The target is a bacterial transcriptional regulator of the Crp/Fnr family, and the binder is a 119-residue nanobody. The site combines a largely hydrophobic helical face with neighbouring strands and loops.

Target sequence: MSAREVQSFLKHSPVFASLPAREIETLSAVVSEDSFRARDYVFMEGDPSLSLCIVKSGRVKIVRHSRAGKDVVLELLGPGELFGGVAVIEKRPYPASAQATEPSVILKLPADAVIGLSERYPTVIKEMALMIGRRLRAAHDSVKSLAVDPVEARLASTLIRLGEREGTRSRQGLTLPFHLTRQGLADMTGTTVETTIRVLSRWLKDGLILDEGGRLILTDLESLRALAQGEEA

Starting nanobody: EVQLVESGGGLVKPGGSLRLSCAASGFTISSYFMFWFRQAPGKEREFVSAITWSGDTVYADSVKGRFTISRDNAKNSLYLQMNSLRAEDTAVYYCVTVSGAGVIGGAYWGQGTLVTVSS

The predicted pose of the binder on its target:
């Protein structure tokens, strides 16, 4: 591991570039380097956020895994780009998986070193906010609908699948199985029961579903399919 | 669960002021990066301002010195004070948060509030 090469990468990162040379030297001494083949995972969704990562060479995709088995690609990252750093700073698990799309070399900065720097140097946090803003702008042309919540799309997709597989057709629509609980739906869609209740309540008010004796009826399948399609990638 | 509702837009003359509000629900805004973006007619959306969970603020060059981002953690609300407004500030303004990790797919956008600067 070349200390000069690592220092050069850090000096050219907007997040770290303005740090004093001594801090760059200290940080470079604790950086580790890992190699990955195509399709190898750098980290998985839900893993402890132990490192801020930088692509030294190669390319990494950021993905969310859907319950339907399809991956949703959120970002493609190339040399010099950082990932995982916000999870580190927020002290939260990684919210998505990172997977090499080709042979890649990843620099890993330990979480405690990054957190310590962010506490001493406000520029670290400010530059991360600017980086996030640039990524949000770059992805904006594929903008999510203002009305479409990823949880709503997952709930709609789940209800449609359950209704088509296990439901009963009636005059009012597609009736779901009797024991389908709000907690069960929350578990199946990776969300909280509170969120599930809120979304279902809105759909009841809007006439997309009915609740008869604890059983859900999908009354507007076309609207529900439209919501579900907002998550297909 | 996550909802962002902007308000406070309207018609204002050049040189005037407006204060935009964003009411957040389903999460605690003090734990996340919060943003204002805007989109003028026929243009791409652009970054306006951000506030970090630690309270540090960032501004686009075009609004620096005129706009001030702030938050009220007790009300779970984000604000944008816009002073010395110009015609080029005419846009739909969006409140945005990035859930969890700053990954694009985790971003939540409000419905927007229209600001029109016209004589």
């Amino acid at each position: 591991m070349s200390a000069r090469e690592v220092q050069s990468f850090l000096k050219h990162s907007p997040v770290f570039a303005s740090l004093p040379a001594r801090e760059i030297e200290t940080l470079s001494a604790v950086v580790s380097e890992d190699s990955f083949r195509a399709r190898d995972y750098v980290f998985m969704e839900g893993d402890p956020s132990l490192s801020l990562c930088i692509v030294k060479s190669g390319r990494v995709k950021i993905v969310r895994h859907s319950r339907a088995g399809k991956d949703v690609v959120l970002e493609l990252l190339g040399p010099g780009e950082l990932f995982g750093g916000v999870a580190v700073i927020e002290k939260r698990p990684y919210p998505a998986s990172a997977q090499a799309t080709e042979p890649s070399v990843i620099l890993k900065l330990p979480a405690d070193a990054v957190i310590g720097l962010s506490e001493r140097y406000p520029t670290v946090i400010k530059e991360m906010a600017l980086m996030i803003g640039r990524r949000l702008r770059a992805a904006h042309d594929s903008v999510k609908s203002l009305a479409v919540d990823p949880v709503e799309a997952r709930l709609a997709s789940t209800l449609i699948r359950l209704g088509e597989r296990e439901g009963t057709r009636s005059r009012q629509g597609l009736t779901l199985p009797f024991h389908l609980t709000r907690q069960g739906l929350a578990d199946m869609t990776g969300t909280t029961v509170e969120t599930t209740i809120r979304v279902l309540s809105r759909w009841l008010k809007d006439g997309l579903i009915l609740d008869e004796g604890g059983r859900l009826i999908l009354t507007d399948l076309e609207s529900l399919r439209a919501l579900a399609q907002g998550e297909e990638a | 669960e996550v909802q962002l509702v902007e308000s406070g837009g309207g018609l204002v003359k050049p040189g005037g002021s407006l204060r935009l509000s964003c009411a957040a629900s389903g999460f605690t805004i003090s734990s996340y990066f919060m943003f204002w973006f805007r989109q003028a007619p026929g243009k791409e959306r652009e970054f306006v301002s951000a506030i970090t969970w630690s309270g540090d603020t960032v501004y686009a060059d075009s609004v620096k010195g005129r706009f001030t981002i702030s938050r009220d953690n007790a009300k779970n609300s984000l604000y944008l004070q816009m002073n010395s407004l110009r015609a080029e500030d005419t846009a739909v303004y969006y409140c945005v948060t990035v859930s969890g990790a700053g990954v694009i797919g985790g971003a939540y956008w409000g419905q927007g509030t229209l600001v029109t600067v016209s004589s």

Numbering is sequential along each chain, not an antibody scheme. At the start, binder Phe33, Phe35, Phe37 and Phe47 cover target Val86, Leu130, Ile132, Gly133 and Leu136. CDR2 lies against target Ile89, Ile125 and Lys126, while CDR3 reaches Glu75 and Pro95. Every structure and binding outcome here is predicted rather than measured. Each candidate is compared with its parent, the best design so far.

## Candidate 1: S99E+V103N

In CDR3, Ser99 has no steady target contact and Val103 only grazes target Glu75. With S99E+V103N, the binder is expected to bind more tightly, and this becomes the parent. Glu99 forms a salt bridge with target Arg64, and Asn103 rests against target Ile62. The charge pairing plausibly helps, but the two edits cannot be credited separately.

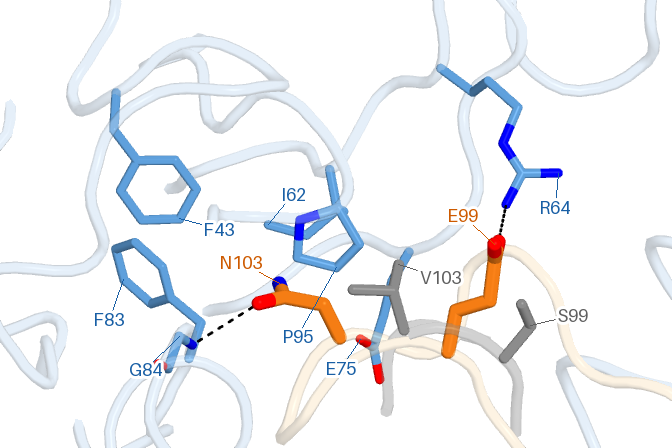
S99E+V103N near target Ile62, Arg64 and Glu75, with old side chains gray, new ones orange and target residues blue. Each close-up shows one of several predicted models, with close polar atoms joined by dashes; the description keeps to bonds found in a majority of the models.

## Candidate 2: N103D

This edit puts a negative charge on CDR3 position 103, where asparagine touches target Ile62. For the N103D variant, binding probably persists about unchanged, so the parent stays. Asp103 hydrogen-bonds to the backbone of target Gly84 and Gly85, while binder Ile104 leaves target Glu75 and Arg135 for Phe43, Ile62 and Phe83. The loop seems to trade one set of contacts for another of similar worth.

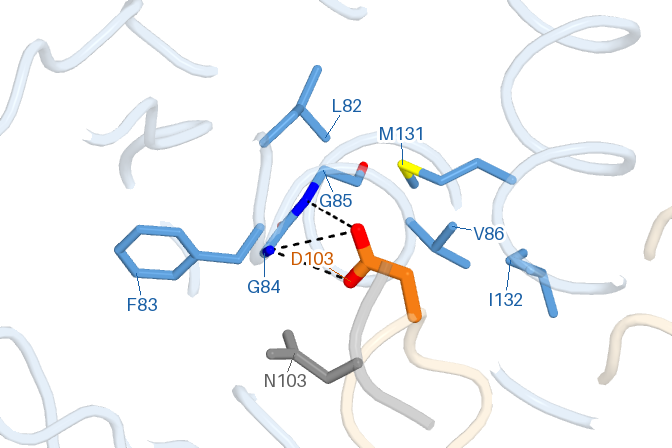
N103D with target Phe83, Gly84, Gly85, Val86 and Ile132.

## Candidate 3: T57V+V96L

Thr57 in CDR2 brushes target Lys126, and Val96 in CDR3 just reaches target Leu136. Introducing T57V+V96L lowers the predicted affinity, and both edits are dropped. Neither new side chain gains contact, while binder Phe35 loses target Gly133 and binder Trp53 loses target Glu90. Extra bulk at 96 or the missing hydroxyl at 57 may shift how the nanobody sits.

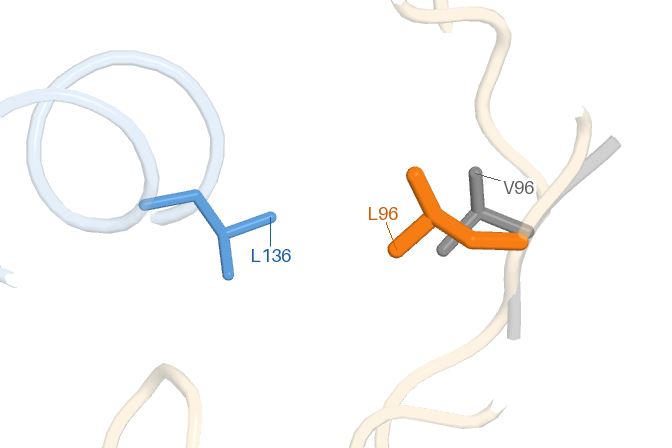
V96L beside target Leu136.

## Candidate 4: Y32R

Tyr32 in CDR1 lies against target Arg92. Introduced into this binder, Y32R is a predicted improvement for binding, and it is carried forward. Arg32 forms a salt bridge with target Glu90, and neighbouring binder Phe33 gains a backbone hydrogen bond to that glutamate and contact with target Ile89. These gains apparently outweigh both the nearby positive charge of Arg92 and the loss of the bridge from binder Glu99 to target Arg64.

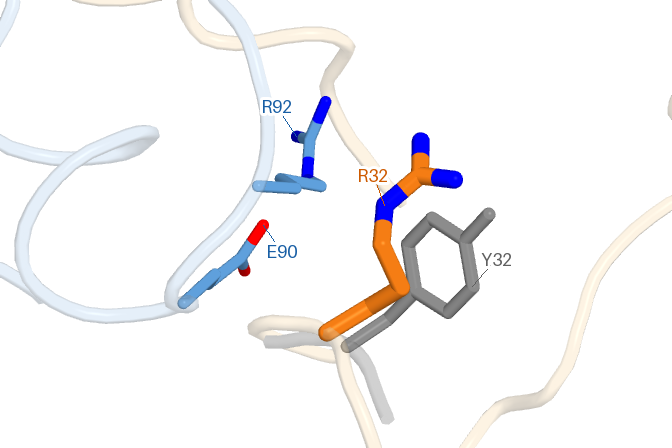
Y32R with target Glu90 and Arg92.

## Candidate 5: G100S+I104L

In CDR3, Gly100 skims target Val86, Ala87, Arg92 and Pro95. Ile104 contacts target Glu75, Arg135 and Leu136, and its backbone hydrogen-bonds to Glu75. With G100S+I104L, the binder is expected to bind far less tightly, so the parent stands.

Leu104 keeps the hydrogen bond but no longer packs against Glu75, and Ser100 gains nothing. Binder Glu99 loses its backbone bond to target Arg92 and its contact with Pro95. The loop may need glycine's flexibility, isoleucine's shape, or both.

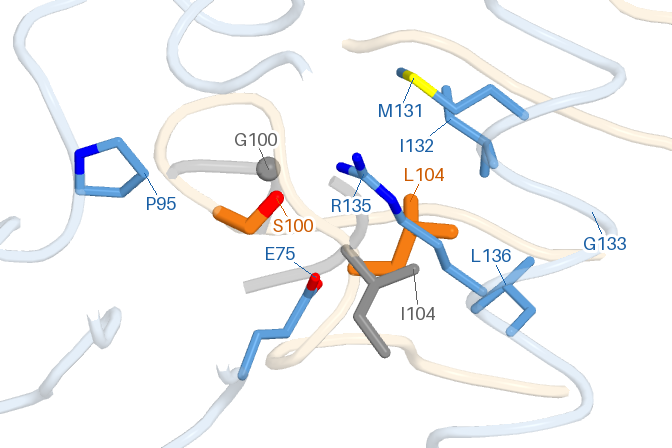
G100S+I104L with target Glu75, Pro95, Arg135 and Leu136.

## Candidate 6: R32H

Histidine replaces the CDR1 arginine that pairs with target Glu90 and lies along Arg92. For the R32H variant, binding probably deteriorates sharply, and the edit is discarded. His32 still touches Arg92 but makes no salt bridge, and binder Phe33 loses target Ile89. Shorter and mostly neutral, histidine presumably offers Glu90 neither the reach nor the charge.

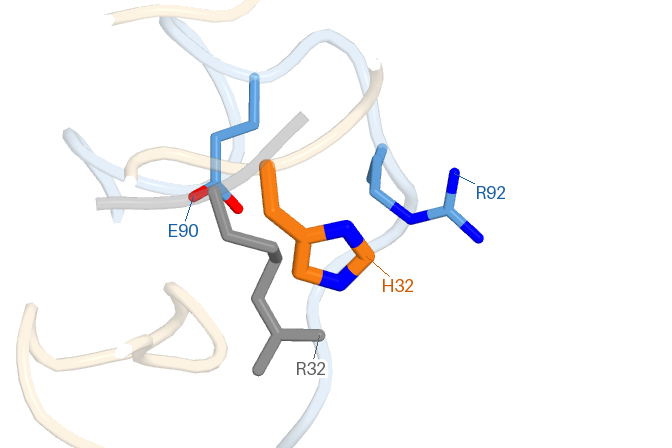
R32H with target Glu90 and Arg92.

## Candidate 7: T57W

Thr57 in CDR2, in glancing contact with target Lys126, becomes a much larger tryptophan. Introducing T57W keeps the predicted affinity about level, and the parent is retained. Trp57 engages Lys126 no more than threonine does, suggesting a peripheral position with room to spare. The bridge from binder Glu99 to target Arg64 reappears without evident benefit.

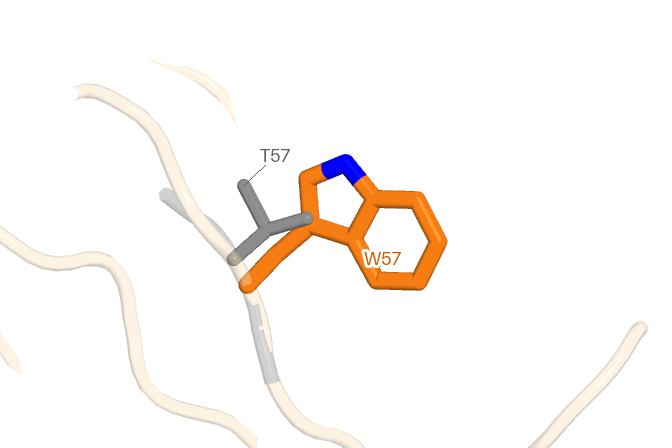
T57W, with no target residue close enough to be drawn.

## Candidate 8: N103P+I104L

In the parent, CDR3 Asn103 and Ile104 both hydrogen-bond through their backbones to target Glu75. Between them they also contact target Met131, Arg135 and Leu136. N103P+I104L is a modelled setback for binding and is not kept.

Both hydrogen bonds vanish as Pro103 settles against Glu75, Arg135 and Leu136, and Leu104 moves to target Leu74 and Ala139. Proline has no backbone NH to donate, which could explain the slippage, although leucine may share the blame.

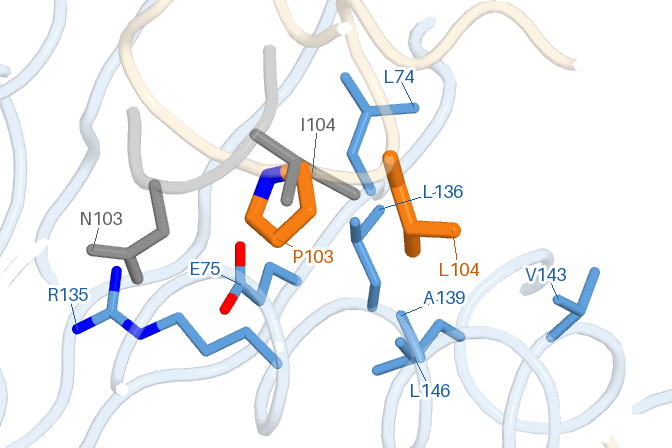
N103P+I104L near target Leu74, Glu75, Arg135, Leu136 and Ala139, with the old binder laid onto the new pose.

## Candidate 9: A101G

Ala101 in CDR3 nestles against target Pro95 and Ala96 and shares a main-chain hydrogen bond with target Gly84. With A101G, the binder is expected to bind less tightly, so alanine stays. Gly101 loses those contacts and merely brushes target Val86, and binder Asn103 loses its backbone bond to target Glu75. The methyl group likely helps seat the loop, which glycine would also make more flexible.

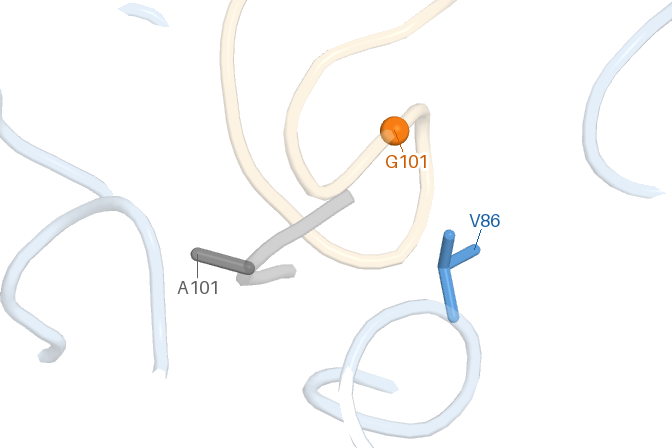
A101G near target Val86, with the old binder laid onto the new pose.

## Candidate 10: W53Q

Trp53 in CDR2 covers target Ile89, Glu90 and Lys91 and hydrogen-bonds to the Ile89 backbone. For the W53Q variant, binding probably improves, making it the new parent.

Gln53 keeps only the packing against Ile89, so its own contacts do not explain the gain. Elsewhere, binder Gly100 gains a main-chain hydrogen bond with target Ala87, and binder Glu99 recovers its bridge to target Arg64. Removing the bulky ring may let CDR3 settle more closely.

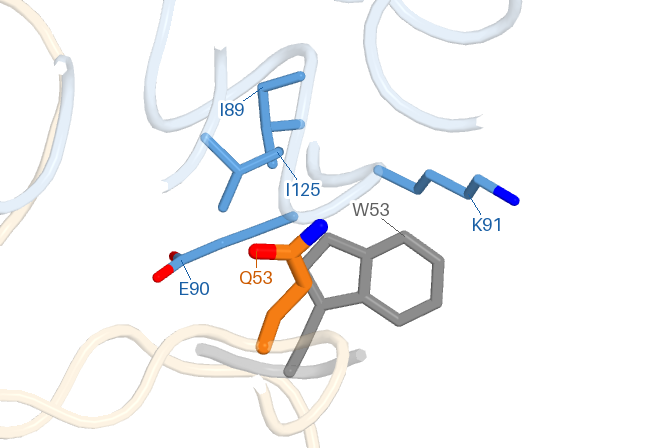
W53Q with target Ile89, Glu90, Lys91 and Ile125.

## Candidate 11: I104M

CDR3 Ile104 now sits against target Ile132 and Leu136, its backbone still bonded to target Glu75. Introducing I104M lowers the computed affinity, and isoleucine is retained. Met104 keeps that bond and spreads across target Glu75, Arg135, Leu136 and Ala139, but leaves Ile132. Binder Gly102 also loses its main-chain bond to target Gly84. A compact, beta-branched side chain may brace this loop better than a long, flexible one.

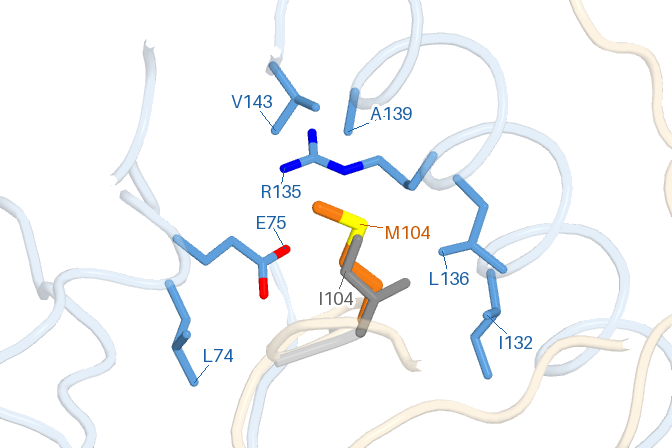
I104M with target Glu75, Ile132, Arg135, Leu136 and Ala139.

## Candidate 12: V58K

Val58 in CDR2 leans on target Lys126 and Leu130. Introduced into this binder, V58K is a large predicted setback for binding and is rejected. The variant cannot be placed reliably on the target, so its contacts are unknown. A reasonable guess is that lysine is repelled by Lys126 and is a poor partner for the nonpolar Leu130.

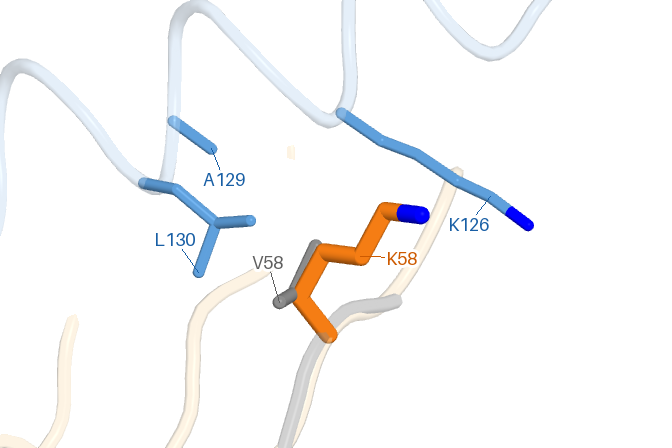
V58K near target Lys126, Ala129 and Leu130, with the variant laid onto the parent's pose.

## Candidate 13: E99W

Glu99 in CDR3 pairs with target Arg64, and its backbone hydrogen-bonds to target Arg92. With E99W, the binder is expected to bind much less tightly, so glutamate stays. Trp99 lies against Arg64 and target Pro95 but makes neither polar interaction, and binder Gly100 loses its bond to target Ala87. Since the salt bridge comes and goes in other candidates without tracking their outcomes, the ring's bulk probably adds to any cost of losing the charge.

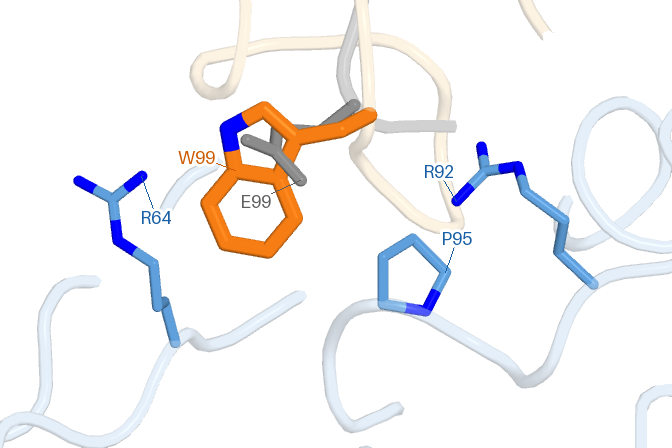
E99W with target Arg64, Arg92 and Pro95.

## Candidate 14: R32S

Arg32 in CDR1, still paired with target Glu90 beside Arg92, becomes a small serine. For the R32S variant, binding probably deteriorates severely, and the parent stands. Ser32 hardly reaches Glu90, and CDR3 loses backbone bonds to target Gly84 and Arg92. As with histidine, relieving the repulsion from Arg92 seems a poor trade for the salt bridge.

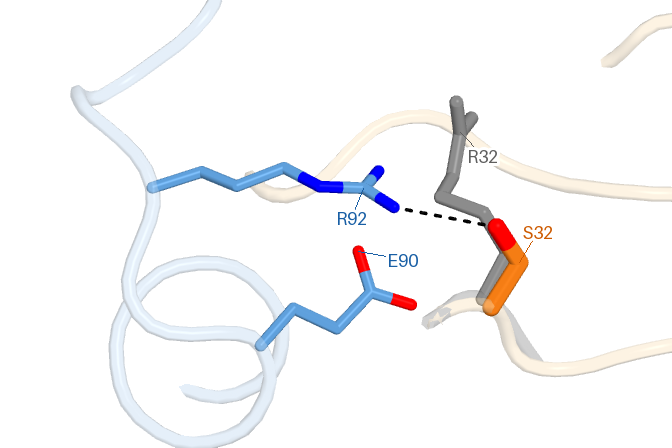
R32S with target Glu90 and Arg92.

## The resulting design

The best design is candidate 10, which carries Y32R+W53Q+S99E+V103N. It is predicted to bind far better than the starting nanobody, and its interface is modelled with confidence.

Final nanobody: EVQLVESGGGLVKPGGSLRLSCAASGFTISSRFMFWFRQAPGKEREFVSAITQSGDTVYADSVKGRFTISRDNAKNSLYLQMNSLRAEDTAVYYCVTVEGAGNIGGAYWGQGTLVTVSS

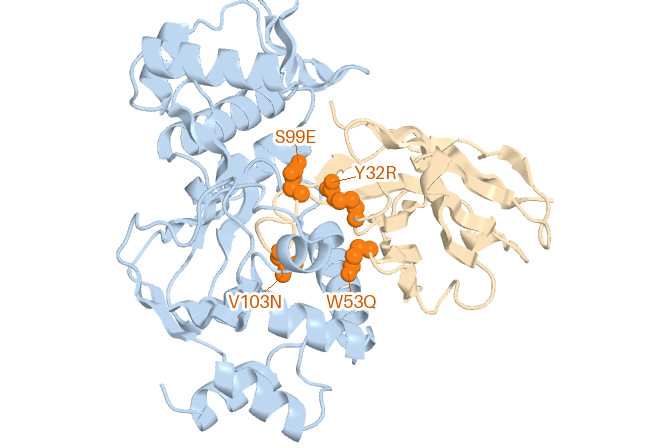
The whole final complex, with the target pale blue, the binder pale orange and the side chains that differ from the start as orange spheres.

The predictions favor a hydrophobic core with well-placed polar contacts around it. Binder Phe33, Phe35, Phe37 and Phe47, none of them edited, cover the target helix from Ile125 to Arg137. Beside them, position 32 does best with arginine, long and positive enough to pair with target Glu90. Valine suits position 58, glutamine outperforms tryptophan at 53, and 57 tolerates bulk without profiting from it.

In CDR3, the models favor side chains that let the backbone hydrogen-bond to target Glu75, Gly84, Ala87 and Arg92. That means glutamate at 99, alanine at 101, asparagine or aspartate at 103, isoleucine at 104 and possibly glycine at 100. They argue against histidine or serine at 32, lysine at 58, tryptophan at 99, glycine at 101 and methionine at 104. Proline at 103 and leucine at 104 also look unfavorable, though they appear only in paired edits.